# Nanobody mutations against an OsmC/Ohr family protein

The target is an OsmC/Ohr family protein from Bacteria candidate phyla.

Target sequence: MTKKVEVEWKEDLRFFSKKGEYEIVMNSSKDEEVMKNNFSPMELLLVSLAGCTGMDVISILKKMRQDVKNFKVTVTGERADEHPKIYTRINIHYHFEGSGIEKDKVERAIELSYNKYCSVSAMLKKSSDMSYTYEIKSI

Starting nanobody, numbered sequentially: QVQLVESGGGLVQPRGSLRLSCAASGFTISNLIASWYRQAPGKEREMVSTILDDGTPFNYSDSVKGRFTISRDNAKNTVYLHMNSLKPEDTAVYYCNAYVGGMEPWGQGTQVTVSS

Predicted starting complex, target first:
Amino acid sequence: MTKKVEVEWKEDLRFFSKKGEYEIVMNSSKDEEVMKNNFSPMELLLVSLAGCTGMDVISILKKMRQDVKNFKVTVTGERADEHPKIYTRINIHYHFEGSGIEKDKVERAIELSYNKYCSVSAMLKKSSDMSYTYEIKSI
Amino acid sequence: QVQLVESGGGLVQPRGSLRLSCAASGFTISNLIASWYRQAPGKEREMVSTILDDGTPFNYSDSVKGRFTISRDNAKNTVYLHMNSLKPEDTAVYYCNAYVGGMEPWGQGTQVTVSS
């Protein structure tokens, strides 16, 4: 099935993509205050990665009877110095909060996402060195 | 179309046995994570057992441990729940479910009734 998105230019380097009632805004600026409240296109790749693997991991952990109360995925990326400045290193860090969360089940869920389920990981690892880390906070 | 269909339920005497089947169509269930759940009248749906991507049985609920076995036949694209030593409290609608990368299809359920 073919998927289609449209991104519309607004002004300067500000662009929008709409789906139903929702909107994704992106921008690019040397002004740090502008970028504090805007995603760049390259940052949206990291958001997509975090979302994709996050969906895998939380779904798998539910099937492993892990009672996760709070969950966050932080993705960091380093870019090449030369154009087109692709990501060369990406780290995916998973934060779990809950009671009785088991390390081996978390590691298994992350491994399954990376090696089997996550399409975004599969695409990005062809051009970037990828790593993953996690932390578990008992609550 | 992605679909799971349960079968094999029915009326059985206490201490009897049944094998439930969960047939997948529109996708390959081999090397995916799948689970059996059940819902008794007036109760919430509960997970019974999970089979991991490599075929390893996982996380049997305490109430069925030692009596039920989850397995998978990749050639038939089917997951099974082998139920032995059945008790009246096992009476429920049994559902299967799988994780298919961003989707969790469910079957429509099959009724298991254990009479006295």
């Amino acid at each position: 099935m073919t998927k289609k998105v449209e991104v519309e230019w607004k002004e300067d380097l500000r662009f929008f993509s709409k789906k139903g009632e929702y909107e994704i805004v992106m921008n690019s600026s040397k002004d740090e205050e502008v970028m504090k409240n805007n995603f760049s296109p390259m940052e949206l790749l990291l958001v997509s990665l975090a979302g994709c693997t996050g969906m895998d991991v939380i779904s798998i952990l539910k099937k492993m009877r892990q009672d996760v109360k709070n969950f966050k995925v932080t993705v960091t990326g380093e870019r090449a110095d030369e154009h087109p400045k692709i990501y060369t290193r990406i780290n995916i860090h998973y934060h779990f909060e809950g009671s009785g969360i088991e390390k081996d089940k978390v590691e298994r869920a992350i491994e399954l996402s990376y090696n089997k389920y996550c399409s975004v990981s599969a695409m990005l690892k062809k051009s970037s060195d990828m790593s993953y880390t996690y932390e578990i906070k008992s609550i | 179309q992605v679909q799971l269909v349960e079968s094999g339920g029915g009326l059985v005497q206490p201490r009897g046995s049944l094998r439930l089947s969960c047939a997948a169509s529109g996708f390959t269930i081999s090397n995916l994570i799948a689970s059996w759940y059940r819902q008794a009248p007036g109760k919430e749906r509960e997970m019974v057992s999970t089979i991991l991507d490599d075929g390893t049985p996982f996380n049997y609920s305490d109430s069925v441990k030692g009596r039920f076995t989850i397995s998978r036949d990749n050639a038939k694209n089917t997951v099974y729940l082998h139920m032995n030593s059945l008790k009246p409290e096992d009476t429920a609608v049994y559902y299967c479910n799988a994780y298919v990368g961003g989707m969790e299809p469910w079957g429509q359920g099959t009724q298991v009734t254990v009479s006295s």

Nothing here is measured: all structures and effects on binding are a model's predictions.

## Design 1

Q: What do M103F and E104D do to binding?

A: They leave predicted binding about unchanged. In the binder's CDR3, Met103 has no lasting target contact and Glu104 only grazes target Ser59 and Lys63, so there may be little to lose. The variant's placement is uncertain, and the starting sequence remains the working design.

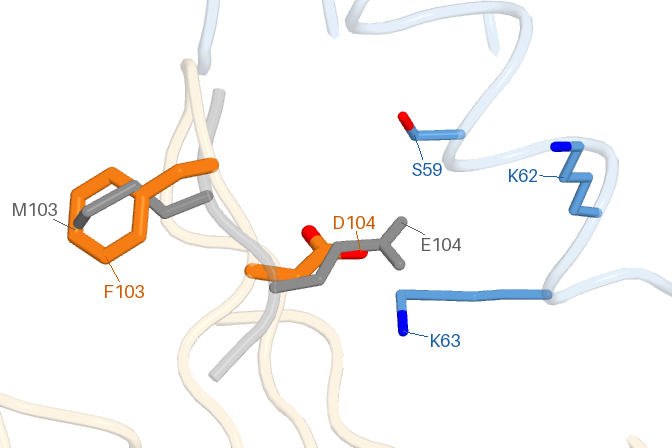
E104D and M103F with target Ser59, Lys62 and Lys63; old side chains are gray, new ones orange and target residues blue. Dashes in these pictures mark polar contacts in a single prediction; some don't hold up in repeat predictions, and the text doesn't count them.

## Design 2

Q: Any binding benefit from L32I and N59D?

A: No predicted benefit, and no harm. In CDR2, Asp59 gains a salt bridge to target Arg65 but gives up Asn59's hydrogen bonds to target Met64 and Arg65. In CDR1, Ile32 makes less contact with target Tyr117 than leucine does, and a backbone hydrogen bond to that tyrosine shifts from binder Ile33 to Asn31. These exchanges may cancel out; neither mutation is kept.

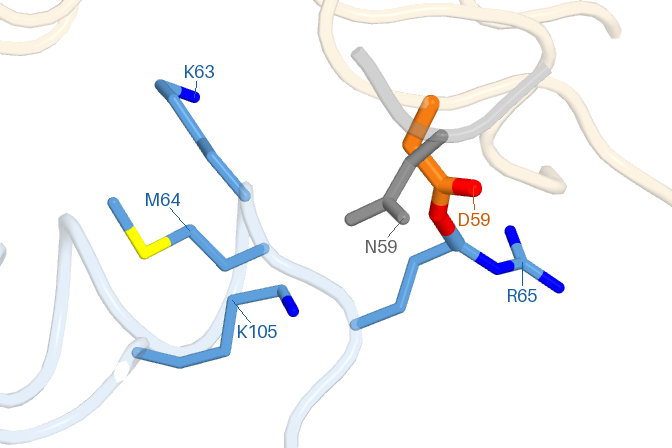
N59D with target Lys63, Met64, Arg65 and Lys105.

## Design 3

Q: Are L32I and Y99K bad news for binding?

A: Yes, predicted binding is worse, and both are dropped. The binder's Tyr99, in CDR3, hydrogen-bonds to target Asp56 and rests against target Ser59, Lys63 and Tyr117. The variant cannot be placed reliably, but since L32I is tolerated in design 2, losing this ring is the likelier cause.

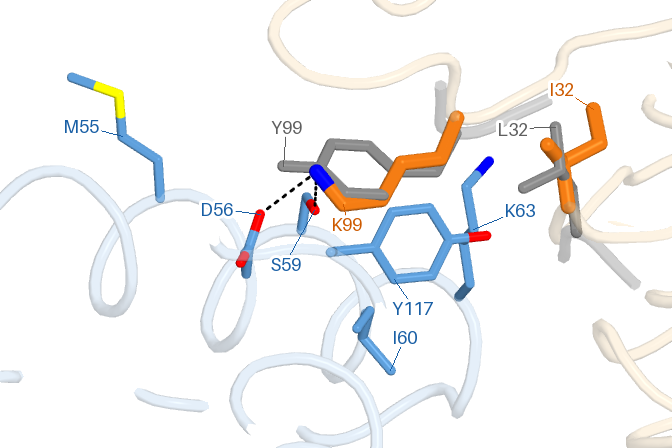
Y99K and L32I with target Asp56, Ser59, Lys63 and Tyr117.

## Design 4

Q: How do L32T and N97F affect binding?

A: They impair predicted binding and are discarded. The binder's Asn97, in CDR3, hydrogen-bonds to target Lys63, which a phenylalanine side chain cannot do. Threonine also offers target Tyr117 less nonpolar surface than Leu32. Either could matter, but the new contacts are unresolved.

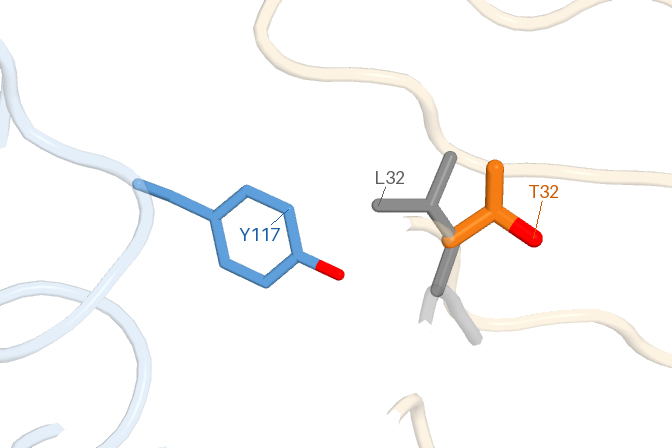
L32T with target Tyr117.

## Design 5

Q: Does binding gain anything from L32F and E104R?

A: No, the pair is a predicted liability and is left behind. Phenylalanine may be too bulky where binder Leu32 meets target Tyr117, and Arg104 could bring positive charge near target Lys63. Without a dependable structure, both explanations remain inferences.

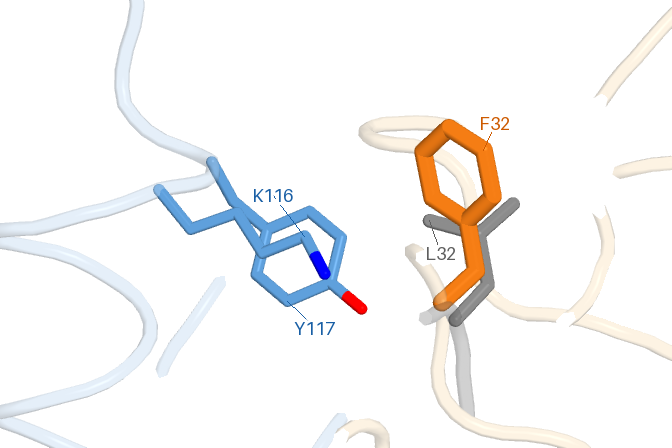
L32F with target Lys116 and Tyr117.

## Design 6

Q: Do L32P and E104I spell trouble for binding?

A: Yes, the model predicts a loss, so neither is adopted. Proline could distort CDR1 beside target Tyr117, while isoleucine removes a negative charge near target Lys63. How this variant sits on the target is unclear.

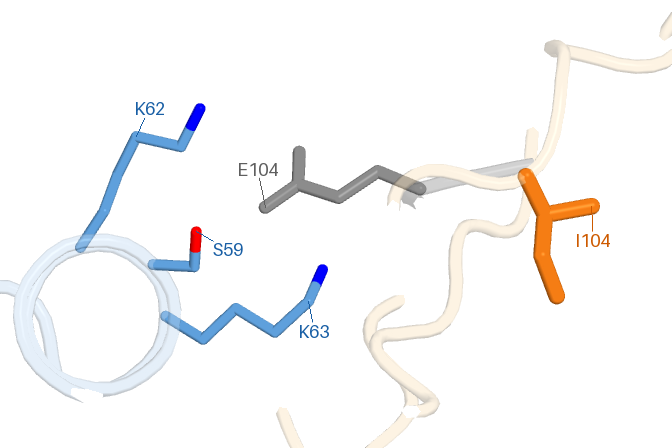
E104I, laid onto the earlier design's pose, with target Ser59, Lys62 and Lys63.

## Design 7

Q: What happens to binding with S35Y and E104L?

A: It is predicted to weaken, and the working design stands. The binder's Ser35, in CDR1, and Glu104 both lightly contact target Lys63. Tyrosine might crowd that lysine and leucine cannot complement its charge, though no trustworthy structure confirms this.

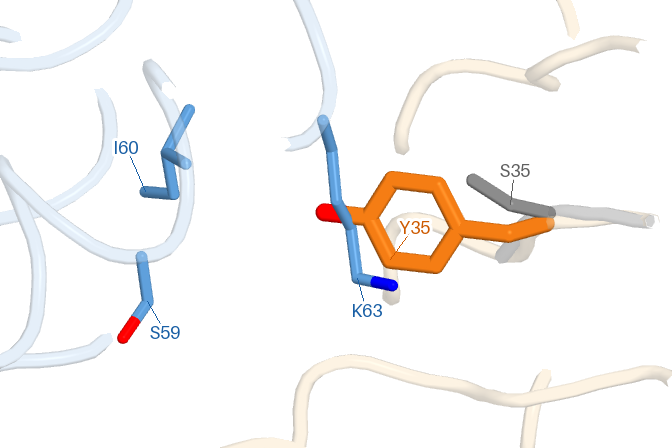
S35Y, laid onto the earlier design's pose, with target Ser59, Ile60 and Lys63.

## Design 8

Q: Any benefit from D53R and G102R?

A: None; they are a computed liability and are rejected. The binder's Asp53, in CDR2, forms salt bridges with target Arg108 and Lys116, so reversing its charge plausibly turns attraction into repulsion. Replacing CDR3's Gly102, which skims target Asp56, adds bulk and may also contribute. The new arrangement is uncertain.

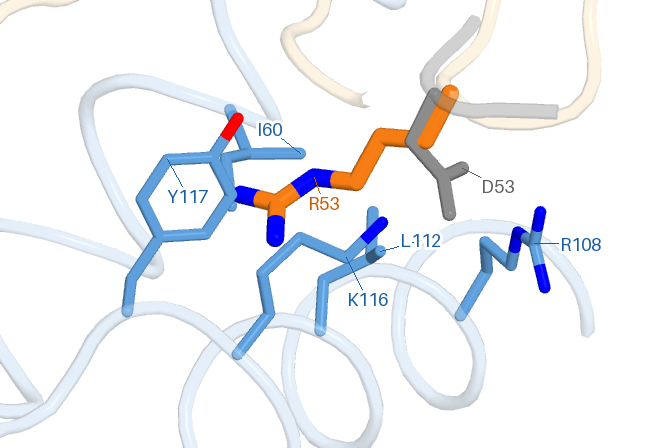
D53R, laid onto the earlier design's pose, with target Arg108, Leu112 and Lys116.

## Design 9

Q: Are L32T and F58Y bad news for binding?

A: No, the prediction is good news, and this becomes the working design. In CDR2, Tyr58 keeps phenylalanine's contact with target Lys105 but leaves target Met64. Binder Tyr60 now lies against that methionine and hydrogen-bonds to the backbone of target Lys63.

The smaller Thr32 only brushes target Tyr117, and binder Asn31 switches its backbone hydrogen bond from target Lys116 to Tyr117. Binder Ile33 and Met47 lose backbone bonds. The gain may reflect an overall resettling, and neither mutation can be credited alone.

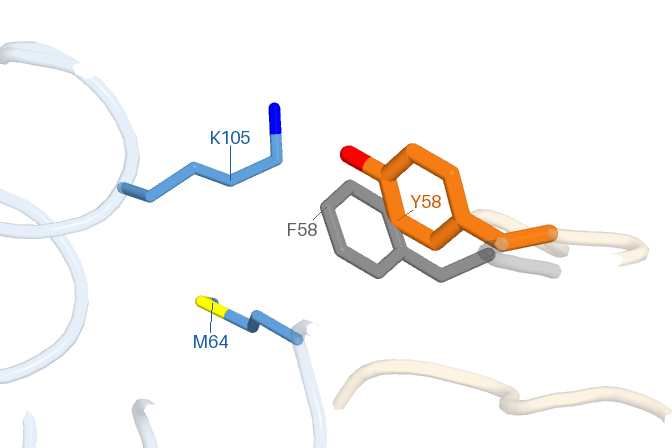
F58Y with target Met64 and Lys105.

## Design 10

Q: What do T32R, Y58I and Y99T do to binding?

A: They impair modelled binding and are not kept. Threonine probably cannot cover the stretch of target helix that binder Tyr99 spans: Asp56, Ser59, Ile60 and Lys63. However, Ile58 also removes a ring beside target Lys105, and Arg32 adds bulk and charge near target Tyr117. With the new contacts unknown, the causes cannot be separated.

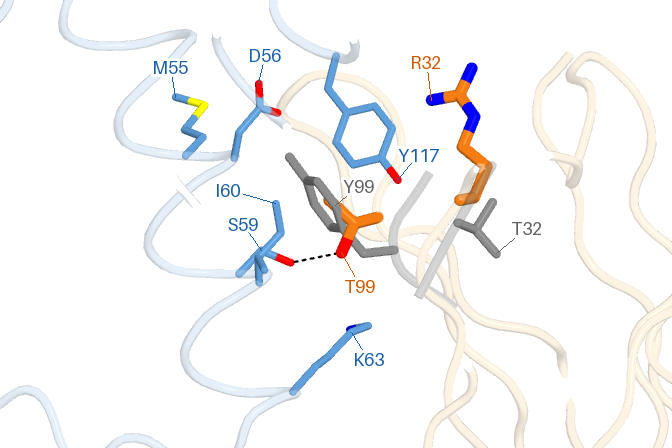
Y99T and T32R with target Asp56, Ile60, Lys63 and Tyr117.

## Design 11

Q: Any binding benefit from T32A, P57S and V100A?

A: Yes, a large predicted benefit, and all three join the working design. Their own contacts hardly explain it: Ala32 and CDR3's Ala100 graze target Tyr117 as their predecessors do, while CDR2's Ser57 gains only a faint contact with target Arg108.

Elsewhere, the backbones of framework residues Met47 and Val48 gain hydrogen bonds to target Arg65. Binder Asn59 takes over the bond to target Lys63's backbone from Tyr60, which also leaves target Met64 and Arg65. Smaller side chains and a freer backbone may let the nanobody seat better.

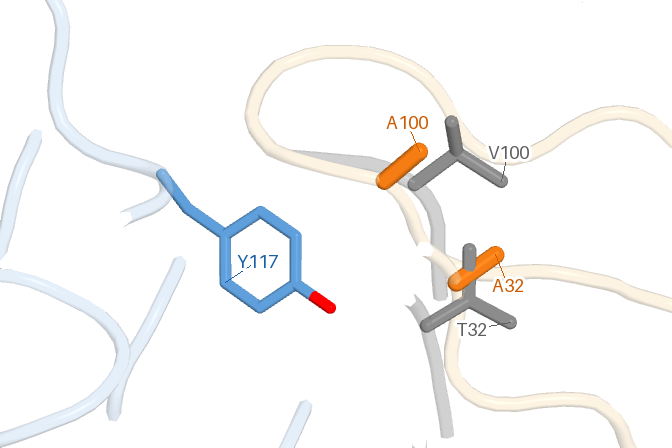
T32A and V100A with target Tyr117.

## Design 12

Q: Would S30W, N31E and Y99H be bad news for binding?

A: Neither good nor bad, the model predicts, so none is retained. The binder's His99 preserves much of tyrosine's packing and a hydrogen bond to target Asp56, adding another to target Ser59. In CDR1, Glu31 adds a backbone bond to target Lys116, which Trp30, like serine, only skims. Binder Glu104 trades its salt bridge with target Lys63 for a hydrogen bond to Ser59, perhaps offsetting the gains.

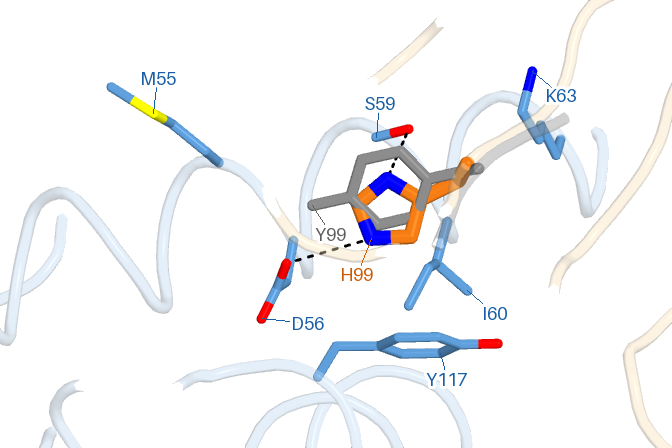
Y99H with target Asp56, Ser59, Ile60, Lys63 and Tyr117.

## Design 13

Q: How do N31Y and A34M change binding?

A: They enhance predicted binding, and both enter the working design. The binder's Tyr31 keeps the backbone bond to target Tyr117, adds hydrogen bonds with target Lys116 and lies against both. This may outweigh binder Thr50's lost contacts with target Lys63. Position 34, also in CDR1, has no persistent target contact before or after, so Tyr31 is the likelier contributor, though it is not tested alone.

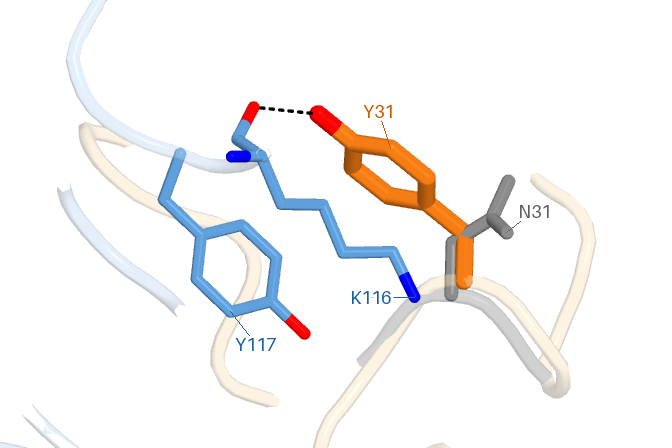
N31Y with target Lys116 and Tyr117.

## Design 14

Q: Does binding benefit from I33H and D53G?

A: No, they are a severe predicted liability and are dropped. Glycine cannot form Asp53's salt bridges to target Arg108 and Lys116, and histidine puts a polar ring where CDR1's Ile33 meets target Ile60. The variant has no reliable placement, but both changes plausibly hurt.

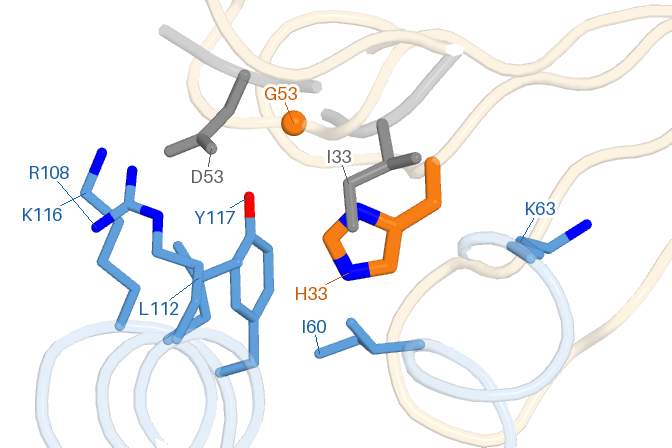
I33H and D53G with target Ile60, Arg108 and Lys116.

## Design 15

Q: Are D53I and A100M bad news for binding?

A: Yes, predicted binding is far worse, and neither is kept. The binder's Ile53 rests against target Leu112 and Lys116, but the salt bridges are gone, and binder Tyr31 loses packing and a backbone bond with that lysine. Met100, like alanine, only brushes target Tyr117, so the missing charge is the likelier cause.

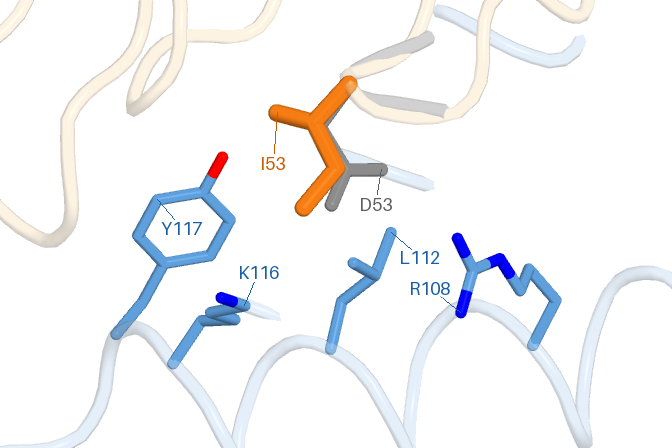
D53I with target Arg108, Leu112, Lys116 and Tyr117.

## What this target wants

Design 13 is the best overall, with far better predicted binding than the start and a confidently modelled interface. It carries N31Y, L32A, A34M, P57S, F58Y and V100A.

Final sequence: QVQLVESGGGLVQPRGSLRLSCAASGFTISYAIMSWYRQAPGKEREMVSTILDDGTSYNYSDSVKGRFTISRDNAKNTVYLHMNSLKPEDTAVYYCNAYAGGMEPWGQGTQVTVSS

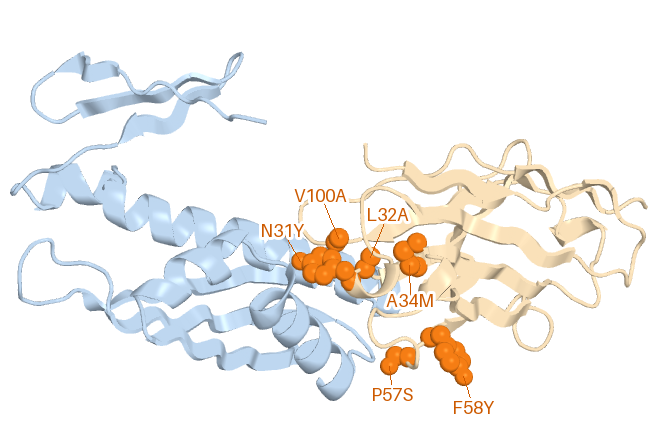
The final complex, with the target pale blue, the binder pale orange and side chains that differ from the start as orange spheres.

The predictions favor negative charge facing the target's basic patch: binder Asp53 pairs with target Arg108 and Lys116, and binder Asp54 with Arg108. They also favor rings against the target's helices, with binder Tyr31 at target Lys116 and Tyr117, and binder Tyr99, or perhaps histidine, along the face from Asp56 to Lys63.

Nonpolar binder Ile33 and Leu52 cover target Ile60 and Met64, respectively. Target Lys63 finds polar partners in binder Tyr37, Asn97 and Glu104, while target Arg65 is held by binder Asn59 and the backbones of Met47 and Val48. Small side chains appear to suit binder positions 32 and 100.

Because every design combines mutations, advice on single positions is inferred. Within that limit, the predictions favor avoiding phenylalanine, arginine or proline at binder position 32, bulky rings at 35 and 97, a polar residue at 33, loss of the ring at 99 and, above all, loss of the acid at 53.